# Editing an antibody Fv against Spo0A

The target was sporulation initiation factor Spo0A from Erysipelotrichaceae, possibly a single domain of it.

Target sequence: MEDVIMQQIVNIIAKDENRREEEVYQDMCVAIDCAYDHEDASIREQWRKIPHAQDKPTPQEVIAYFADNLQVHSNVRNFQK

Starting Fv, numbered sequentially along each chain: VH: QVQLVQSEAEVKKPGSSVKVSCKASGGTSGTPIDSWVRQAPGQGLEWMGGIYLNSGRTNYAQKFQGRVTITADKSTSTAYMELSSLRSEDTAVYYCARLNYIIEGGRATQKVYWGQGTLVTVSS VL: DIQMTQSPSSLSASVGDRVTITCRASQSIFYSLNWYQQKPGKAPKLLIYAASNLQSGVPSRFSGSGSGTDFTLTISSLQPEDFATYYCQQRGSSLYTFGQGTKVEIK

Predicted complex (target, then binder):
């Protein structure tokens, strides 16, 4: 995901929620950190499936992963109707 | 609320290894990373590496890759940093640090705890 | 590894002065930057997390700003107890590198 696109997403969420952009981005990072080393190994294994360039996924990689999966499932559902 | 207590100062000969311990009390579930940071006399802070406490996964700064090994023992709430092939330039104070996320009112804040530091002196 | 460059490396200022310290990352870290204060013989103390969030118990004269690659720590009115070395640390990658530090001396 391009950095400029991620910055726009953070800006939109921050405006919608009346929050600072750095708080929104930190919440994403914290959620990922907590899930990635969760005490429950099955949760850790689910999060390891998210493609990542380094040791853990970034917010950008997580959002891209779920956006791609949501679009694929939506497209399949529409064609099957 | 978390307290980190490190092992005592050590004097080592060049070519040897040192293993510094860091024991946590008041432990917190889900604390994702312990970090090891060193500071040579009169110099700045240098991040060496860290460990994810639940998975045991480690990350090392490129400078230390191949010489540093970080481990953790959950049963004793203790982390260890071992540095091998010691040289005089490895003389430093070695700190352990732990970052906790504290969630209040749906917002995440950070709290960082530091050990007291362990002086490792490498001399011929 | 993401390199962090602080400026200046040292400065001298008087009580009441406004002090500005900058930190530049070699690549974008978005908001993932912490500021620490360290006094001689002591472990570092977190001042600011995630670029601009003031840690509990830190005086309001400290503030942080910036995003991406360029970040600033500001002390609005320098006090005698602010004599220390200040470090930025990036947390945008899993290799949490520090800047080289900025020593602040009180005239």
């Amino acid at each position: 995901m391009e950095d400029v696109i991620m910055q726009q997403i953070v800006n939109i969420i921050a405006k919608d929620e009346n929050r600072r952009e750095e708080e929104v981005y930190q919440d994403m990072c914290v959620a990922i950190d907590c899930a990635y080393d969760h005490e429950d190994a099955s949760i850790r294994e689910q999060w390891r499936k998210i493609p990542h360039a380094q040791d853990k996924p970034t917010p950008q990689e997580v959002i891209a992963y779920f956006a791609d999966n949501l679009q694929v499932h939506s497209n399949v559902r529409n064609f099957q109707k | 609320q978390v307290q980190l207590v490190q092992s005592e100062a050590e004097v080592k000969k060049p070519g040897s290894s040192v293993k510094v311990s860091c024991k946590a009390s008041g432990g917190t579930s889900g604390t994702p990373i312990d970090s090891w940071v060193r500071q040579a006399p009169g110099q700045g802070l240098e991040w060496m590496g860290g460990i994810y406490l639940n998975s045991g996964r480690t990350n090392y700064a490129q400078k230390f890759q191949g010489r540093v090994t970080i481990t953790a023992d959950k049963s004793t709430s203790t982390a260890y940093m071992e540095l091998s092939s010691l040289r005089s330039e490895d003389t430093a104070v070695y700190y352990c640090a732990r970052l906790n996320y504290i969630i209040e009112g749906g917002r995440a804040t950070q709290k960082v705890y530091w050990g007291q530091g362990t002086l490792v002196t490498v001399s011929s | 590894d993401i390199q962090m460059t602080q400026s200046p490396s040292s400065l001298s200022a008087s009580v009441g002065d406004r002090v500005t310290i900058t930190c530049r990352a070699s690549q974008s870290i978005f908001y993932s930057l912490n500021w620490y204060q360290q006094k001689p013989g002591k472990a570092p103390k977190l001042l600011i997390y995630a670029a601009s969030n003031l840690q509990s118990g830190v005086p309001s004269r400290f503030s942080g700003s910036g995003s991406g690659t360029d970040f600033t720590l500001t002390i609005s009115s320098l006090q005698p107890e602010d004599f220390a070395t200040y470090y930025c640390q990036q947390r945008g990658s899993s290799l949490y590198t520090f800047g080289q530090g900025t020593k602040v001396e009180i005239k």

All structures and binding effects here were predicted by computation, not measured in a laboratory.

## VL Y31K + VL S93D

Against the starting design, the first baseline, VL Y31K + VL S93D likely lost on binding. VL Y31 had hydrogen-bonded to target Q7 and E21 and rested against E21, E22 and Y25. Lysine kept only the Y25 contact and formed no salt bridge with either glutamate. VL D93 sat closer to target Q54 than serine had, while the backbone bond from VH A108 to target Q26 disappeared. Losing the tyrosine's ring and hydroxyl was a plausible cause, though the edits were not separated. Neither was kept.

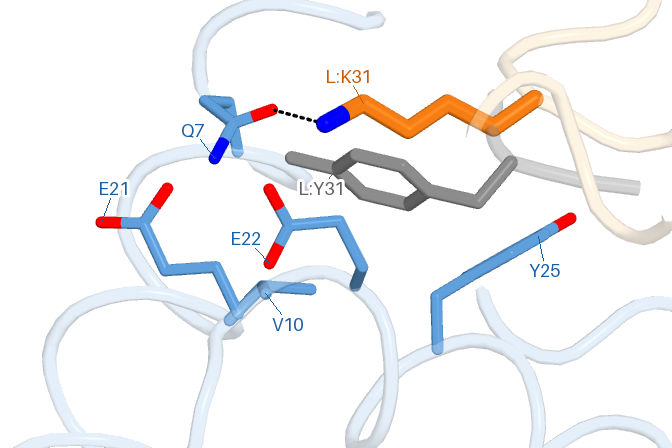
VL Y31K near target Q7, V10, E21, E22 and Y25, with the old side chain gray, the new one orange and target residues blue. Only one of the repeated predictions is pictured each time, with dashes for its possible hydrogen bonds; the text goes by what most predictions agree on, which may be fewer bonds.

## VL S28T

The VL S28T variant was predicted to be inconsequential for binding. Serine and threonine both only grazed target D3, so the extra methyl group in CDR-L1 apparently found little to do. The baseline stood.

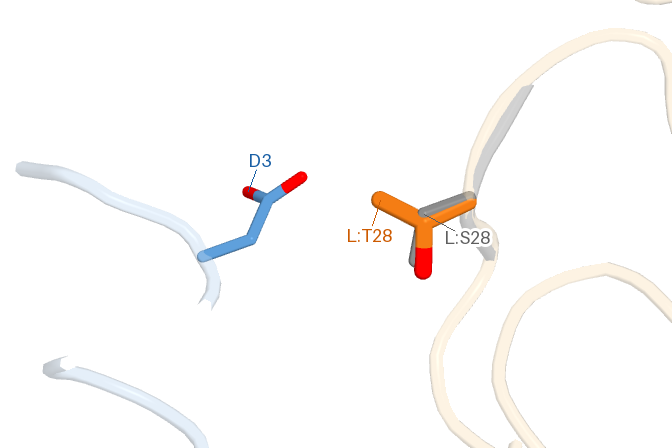
VL S28T beside target D3.

## VH G105S

The likely effect of VH G105S was that binding got neither stronger nor weaker. This CDR-H3 position made no lasting contact with the target as either residue, and the edit was dropped.

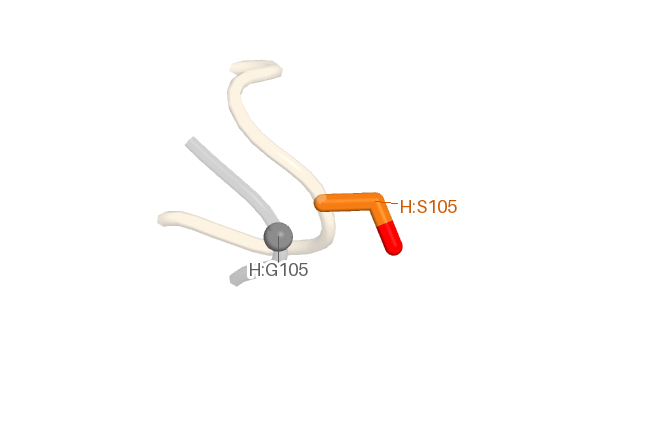
VH G105S, with no target residue close enough to draw.

## VH T31Y + VH N59K

The modelled interaction with the target was essentially unaffected by VH T31Y + VH N59K. VH position 31 stayed clear of the target. In CDR-H2, lysine replaced the asparagine's hydrogen bond and packing at target D55 with a salt bridge, and VH Y52 gained contact with target Y36. Trading one polar interaction for another may have yielded little, since charged groups are costly to strip of water. The baseline stayed.

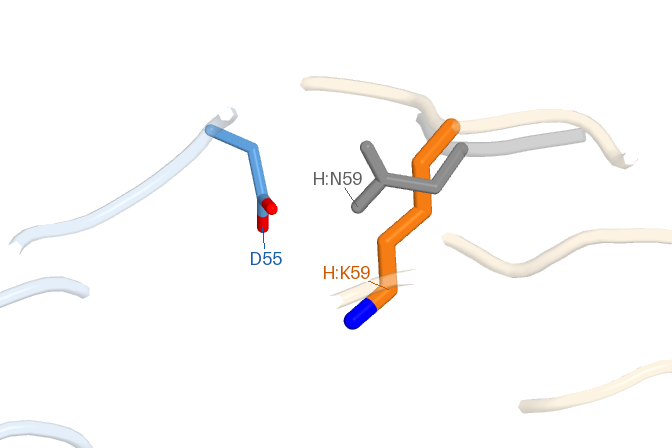
VH N59K beside target D55.

## VH N54I

Against the baseline, VH N54I likely tied on binding. Isoleucine kept this CDR-H2 residue's backbone bond to target D37 and its packing against D37 and E39, but lost the bond to the D37 backbone and the contact with H38. VH Y52 gained a hydrogen bond to target K56. The asparagine side chain therefore seemed dispensable, but the edit was not adopted.

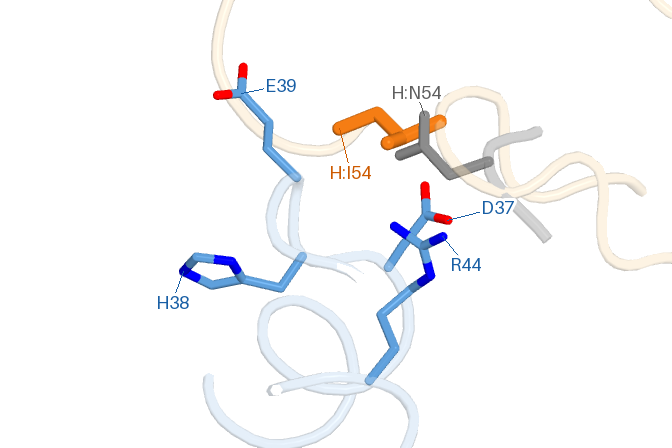
VH N54I among target D37, H38, E39 and R44.

## VH P32D + VH S55V

For VH P32D + VH S55V, the computed verdict on binding was neutral. VH position 32 never engaged the target steadily. VH V55 lay against target D37 and R44 without the serine's hydrogen bonds to D37, and VH L53 and VH N54 lost their backbone bonds to that aspartate too. VH R57 gained a salt bridge to target D37 and contact with Y36, which may have compensated. Both edits were left behind.

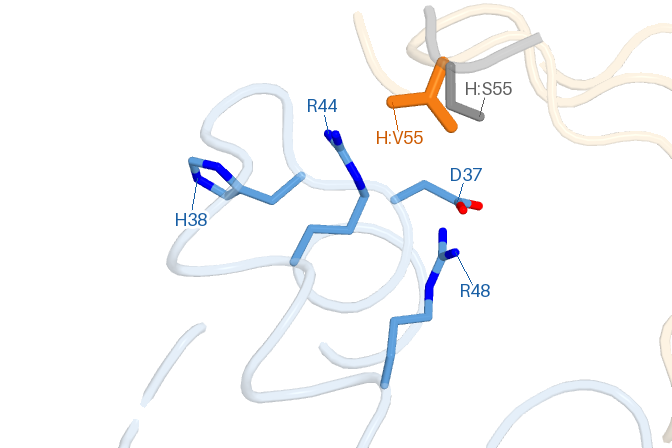
VH S55V near target D37, H38, R44 and R48, with the old binder laid onto the new pose.

## VH S29T

With VH S29T, expected binding stayed about the same. Neither side chain at this CDR-H1 position held a target contact. VH R57 settled against target Y36, to no evident benefit, and the baseline was unchanged.

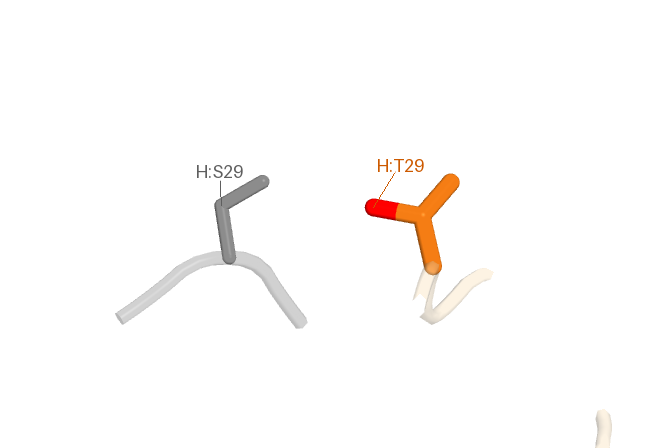
VH S29T, with the old binder laid onto the new pose and no target residue close enough to draw.

## VH G30N

The predicted interaction between the target and the VH G30N variant benefited. Glycine had made no steady contact, and asparagine only brushed target C34, too little to explain the gain. Replacing a flexible glycine might have steadied CDR-H1. This variant became the baseline.

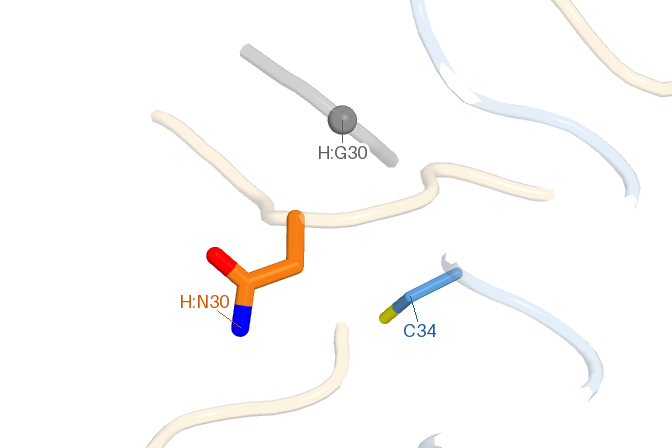
VH G30N near target C34, with the old binder laid onto the new pose.

## VH I103Y

Compared with the new baseline, VH I103Y was a likely tie on binding. The larger CDR-H3 side chain just reached target V30, where isoleucine had held no contact, but presumably buried too little surface to matter. It was not kept.

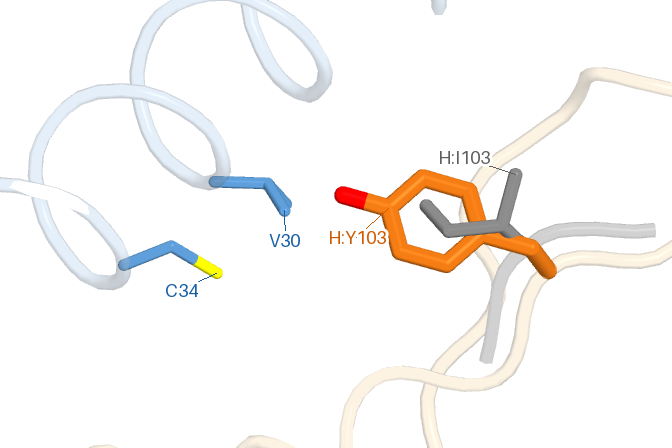
VH I103Y near target V30 and C34.

## VL F30S

The VL F30S variant was predicted to be strongly detrimental to binding. The CDR-L1 phenylalanine had nestled among target D3, M6, Y25 and Q60. Serine still met Y25 and hydrogen-bonded to Q60, but the rest of the packing vanished. The pose shifted, and the bonds from VL Y31 to target Q7 and from VH A108 to target Q26 broke. The ring probably served as a hydrophobic anchor that a small polar group could not replace. The baseline kept VL F30.

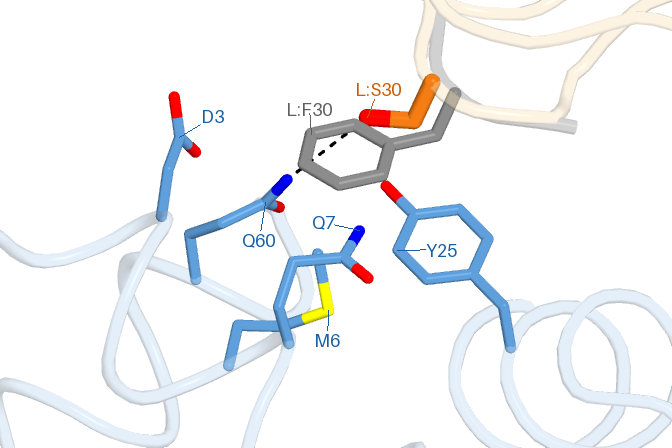
VL F30S among target D3, M6, Q7, Y25 and Q60.

## VH Y52K + VL G92Y

The likely effect of VH Y52K + VL G92Y was that binding got stronger. VH K52 lay against target D37 as tyrosine had, without a salt bridge. In CDR-L3, where glycine had offered no contact, VL Y92 covered target T58 and hydrogen-bonded to Q60. VL S94 gained a backbone bond to target D55. Around target D37, VH R57 gained a salt bridge and VH S55 packed closer, while VH N54 let go.

The new aromatic surface was an appealing explanation, but neither edit was tested alone. Both entered the baseline.

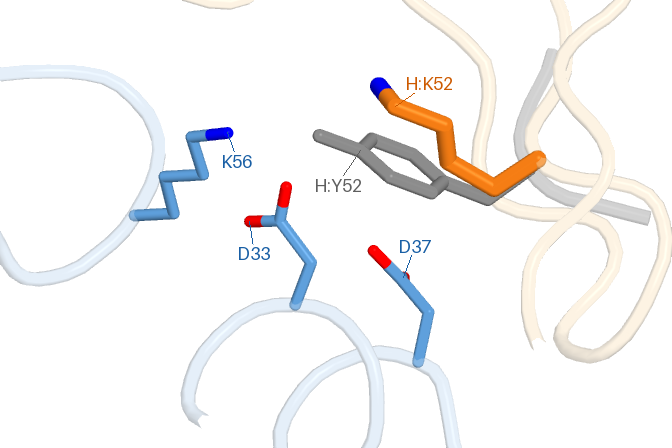
VH Y52K near target D33, D37 and K56.

## VH S55T + VL Y31V

The modelled interaction suffered badly with VH S55T + VL Y31V. The complex could not be placed reliably, leaving the new contacts unknown. VH S55 had hydrogen-bonded to target D37, and VL Y31 had spanned target Q7, E21, E22 and Y25. Valine has neither the tyrosine's reach nor its hydroxyl, and a branched residue at VH position 55 had been tolerated earlier, so suspicion fell mainly on the VL edit. Both were discarded.

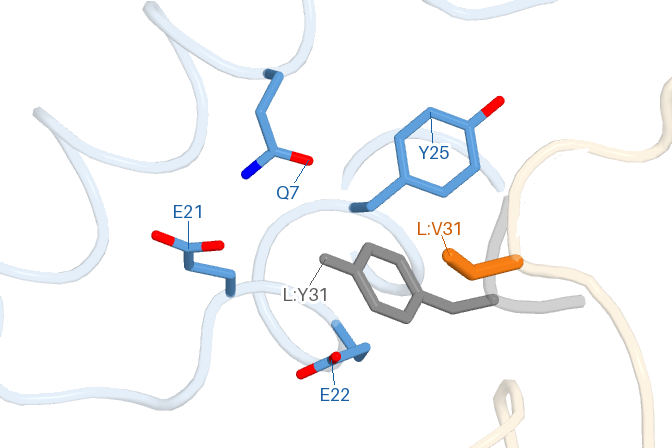
VL Y31V with target Q7, E21, E22 and Y25.

## VH N30T

Against the baseline, VH N30T likely came out even on binding. Threonine gave up the faint contact with target C34 at no apparent cost. This suggested that the earlier gain came from replacing glycine more than from anything specific to asparagine. VH N30 stayed.

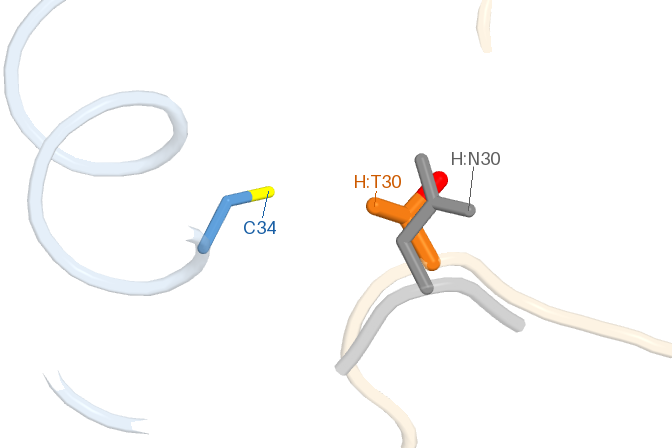
VH N30T near target C34.

## VH S55D + VL Y31H

For VH S55D + VL Y31H, the computed verdict on binding was severely detrimental. No dependable binding arrangement emerged. Aspartate in place of VH S55 could have repelled target D37, the serine's hydrogen-bond partner. Histidine, shorter than VL Y31, may have failed to reach target Q7 and E21. Either or both could have been responsible, and the baseline held.

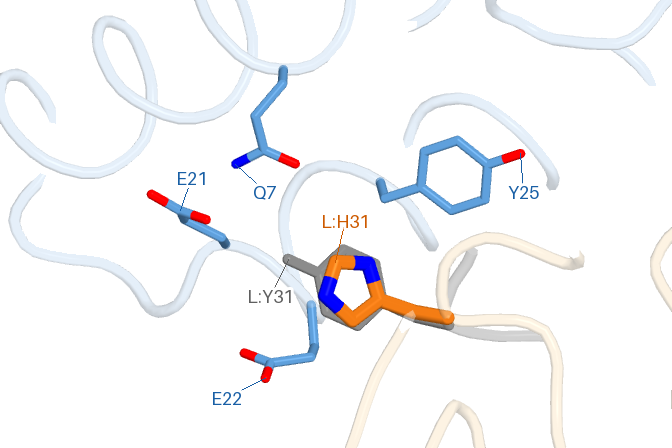
VL Y31H with target Q7, E21, E22 and Y25.

## VL S94R

VL S94R was expected to make binding much weaker. The CDR-L3 serine had hydrogen-bonded to target D55 through both backbone and side chain. Arginine kept the backbone bond but merely leaned on the aspartate, forming no salt bridge, and VL Y92 lost its bond to target Q60. The site seemed to suit a short hydroxyl better than a long cation, despite the opposite charge on offer. The edit was rejected.

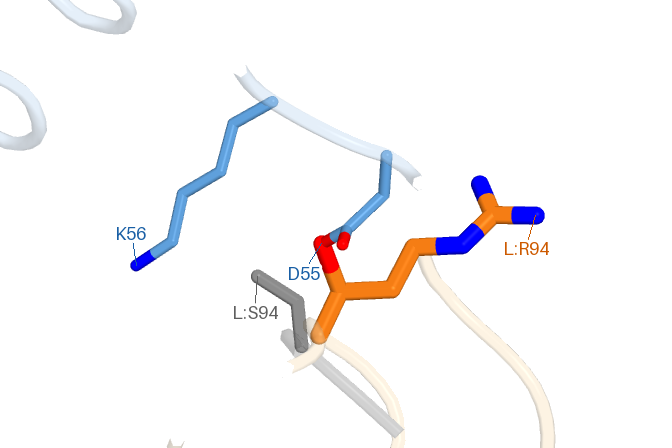
VL S94R beside target D55 and K56.

## VH Y101Q

The predicted interaction between the target and the VH Y101Q variant was largely unaffected. Glutamine touched target V30 as the CDR-H3 tyrosine had. Hydrogen bonds were lost from VH A108 and VH Q110 to target Q26 and from VL Y92 to target Q60. New packing, of VH I103 against target V30 and VL Y92 against target Q54, perhaps offset them. The baseline was retained.

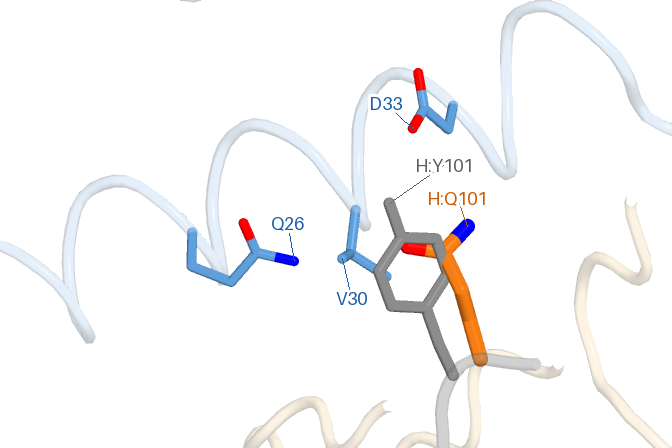
VH Y101Q near target Q26, V30 and D33.

## VL N53L

Against the baseline, VL N53L likely won on binding. The CDR-L2 asparagine had hydrogen-bonded to target R20, whereas leucine lay across R20, E22 and E23. Although charged at their tips, these residues have nonpolar stems, and covering them was probably worth more than the hydrogen bond. The edit joined the baseline.

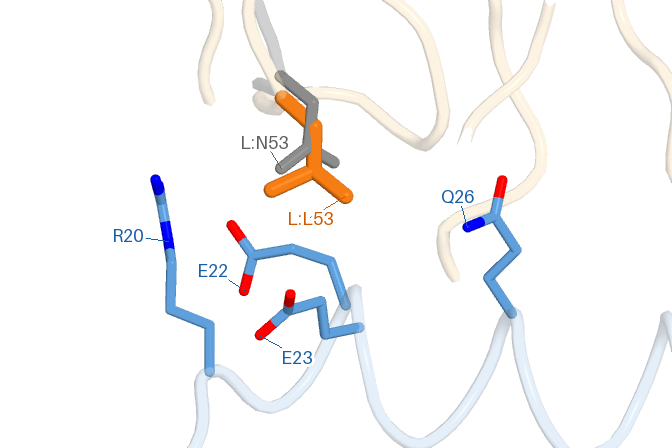
VL N53L near target R20, E22, E23 and Q26.

## VH R57K + VL S32N

The VH R57K + VL S32N variant was predicted to be detrimental to binding. VH R57 had formed salt bridges with target D37 and D55, bonded to the D55 backbone and rested against Y36, despite the like charge of R48 nearby. Lysine scarcely reached D55. VL position 32 only skimmed target Y25 and C29 before and after.

VH L53 and VH N54 regained backbone bonds to target D37, but VL F30 and VL Y92 lost hold of target Q60. The loss of arginine's broad, branching charged group was the likelier cause, though it was not isolated. Neither edit was kept.

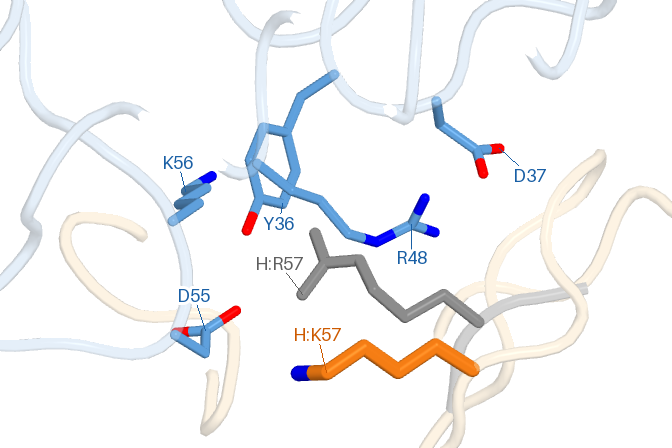
VH R57K among target Y36, D37, R48, D55 and K56.

## The final design

The best design carried VH G30N + VH Y52K + VL N53L + VL G92Y. It was predicted to bind far better than the start, with a confidently modelled interface.

Final sequence: VH: QVQLVQSEAEVKKPGSSVKVSCKASGGTSNTPIDSWVRQAPGQGLEWMGGIKLNSGRTNYAQKFQGRVTITADKSTSTAYMELSSLRSEDTAVYYCARLNYIIEGGRATQKVYWGQGTLVTVSS VL: DIQMTQSPSSLSASVGDRVTITCRASQSIFYSLNWYQQKPGKAPKLLIYAASLLQSGVPSRFSGSGSGTDFTLTISSLQPEDFATYYCQQRYSSLYTFGQGTKVEIK

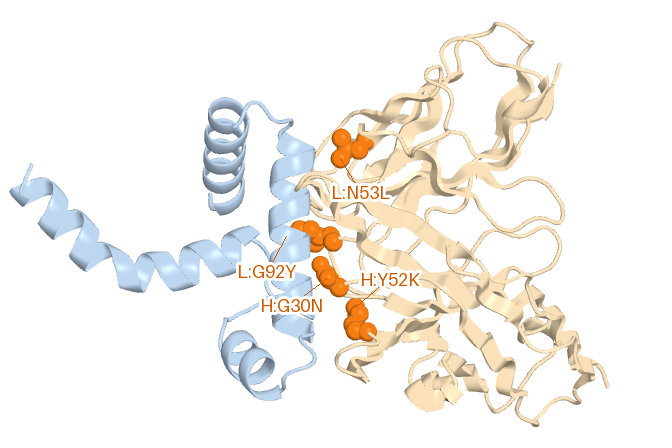
The final complex, with the target pale blue, the binder pale orange and the side chains that differ from the start as orange spheres.

## What this target wants from a binder

The predictions favored aromatic residues in CDR-L1: VL F30 against target D3, M6, Y25 and Q60, and VL Y31 reaching target Q7 and E21. Every variant that replaced either fared worse, although VL Y31 was only changed alongside other edits. Leucine at VL position 53 suited the stems of target R20, E22 and E23.

At target D37 and D55, the favored arrangement had VH R57 bridging both aspartates and a small hydroxyl at VL S94. VL Y92 over target T58 and Q60 was favored together with VH K52, and VH position 30 did better without glycine. CDR-H3 supplied a salt bridge from VH R107 to target E23 and hydrogen bonds to target Q26, while edits at VH positions 101, 103 and 105 mattered little.

The predictions argued against shrinking the CDR-L1 rings, putting arginine at VL position 94 and, less certainly, shortening VH R57 or placing an acid at VH position 55. Adding positive charge near the target's acidic residues was not a dependable route to stronger predicted binding.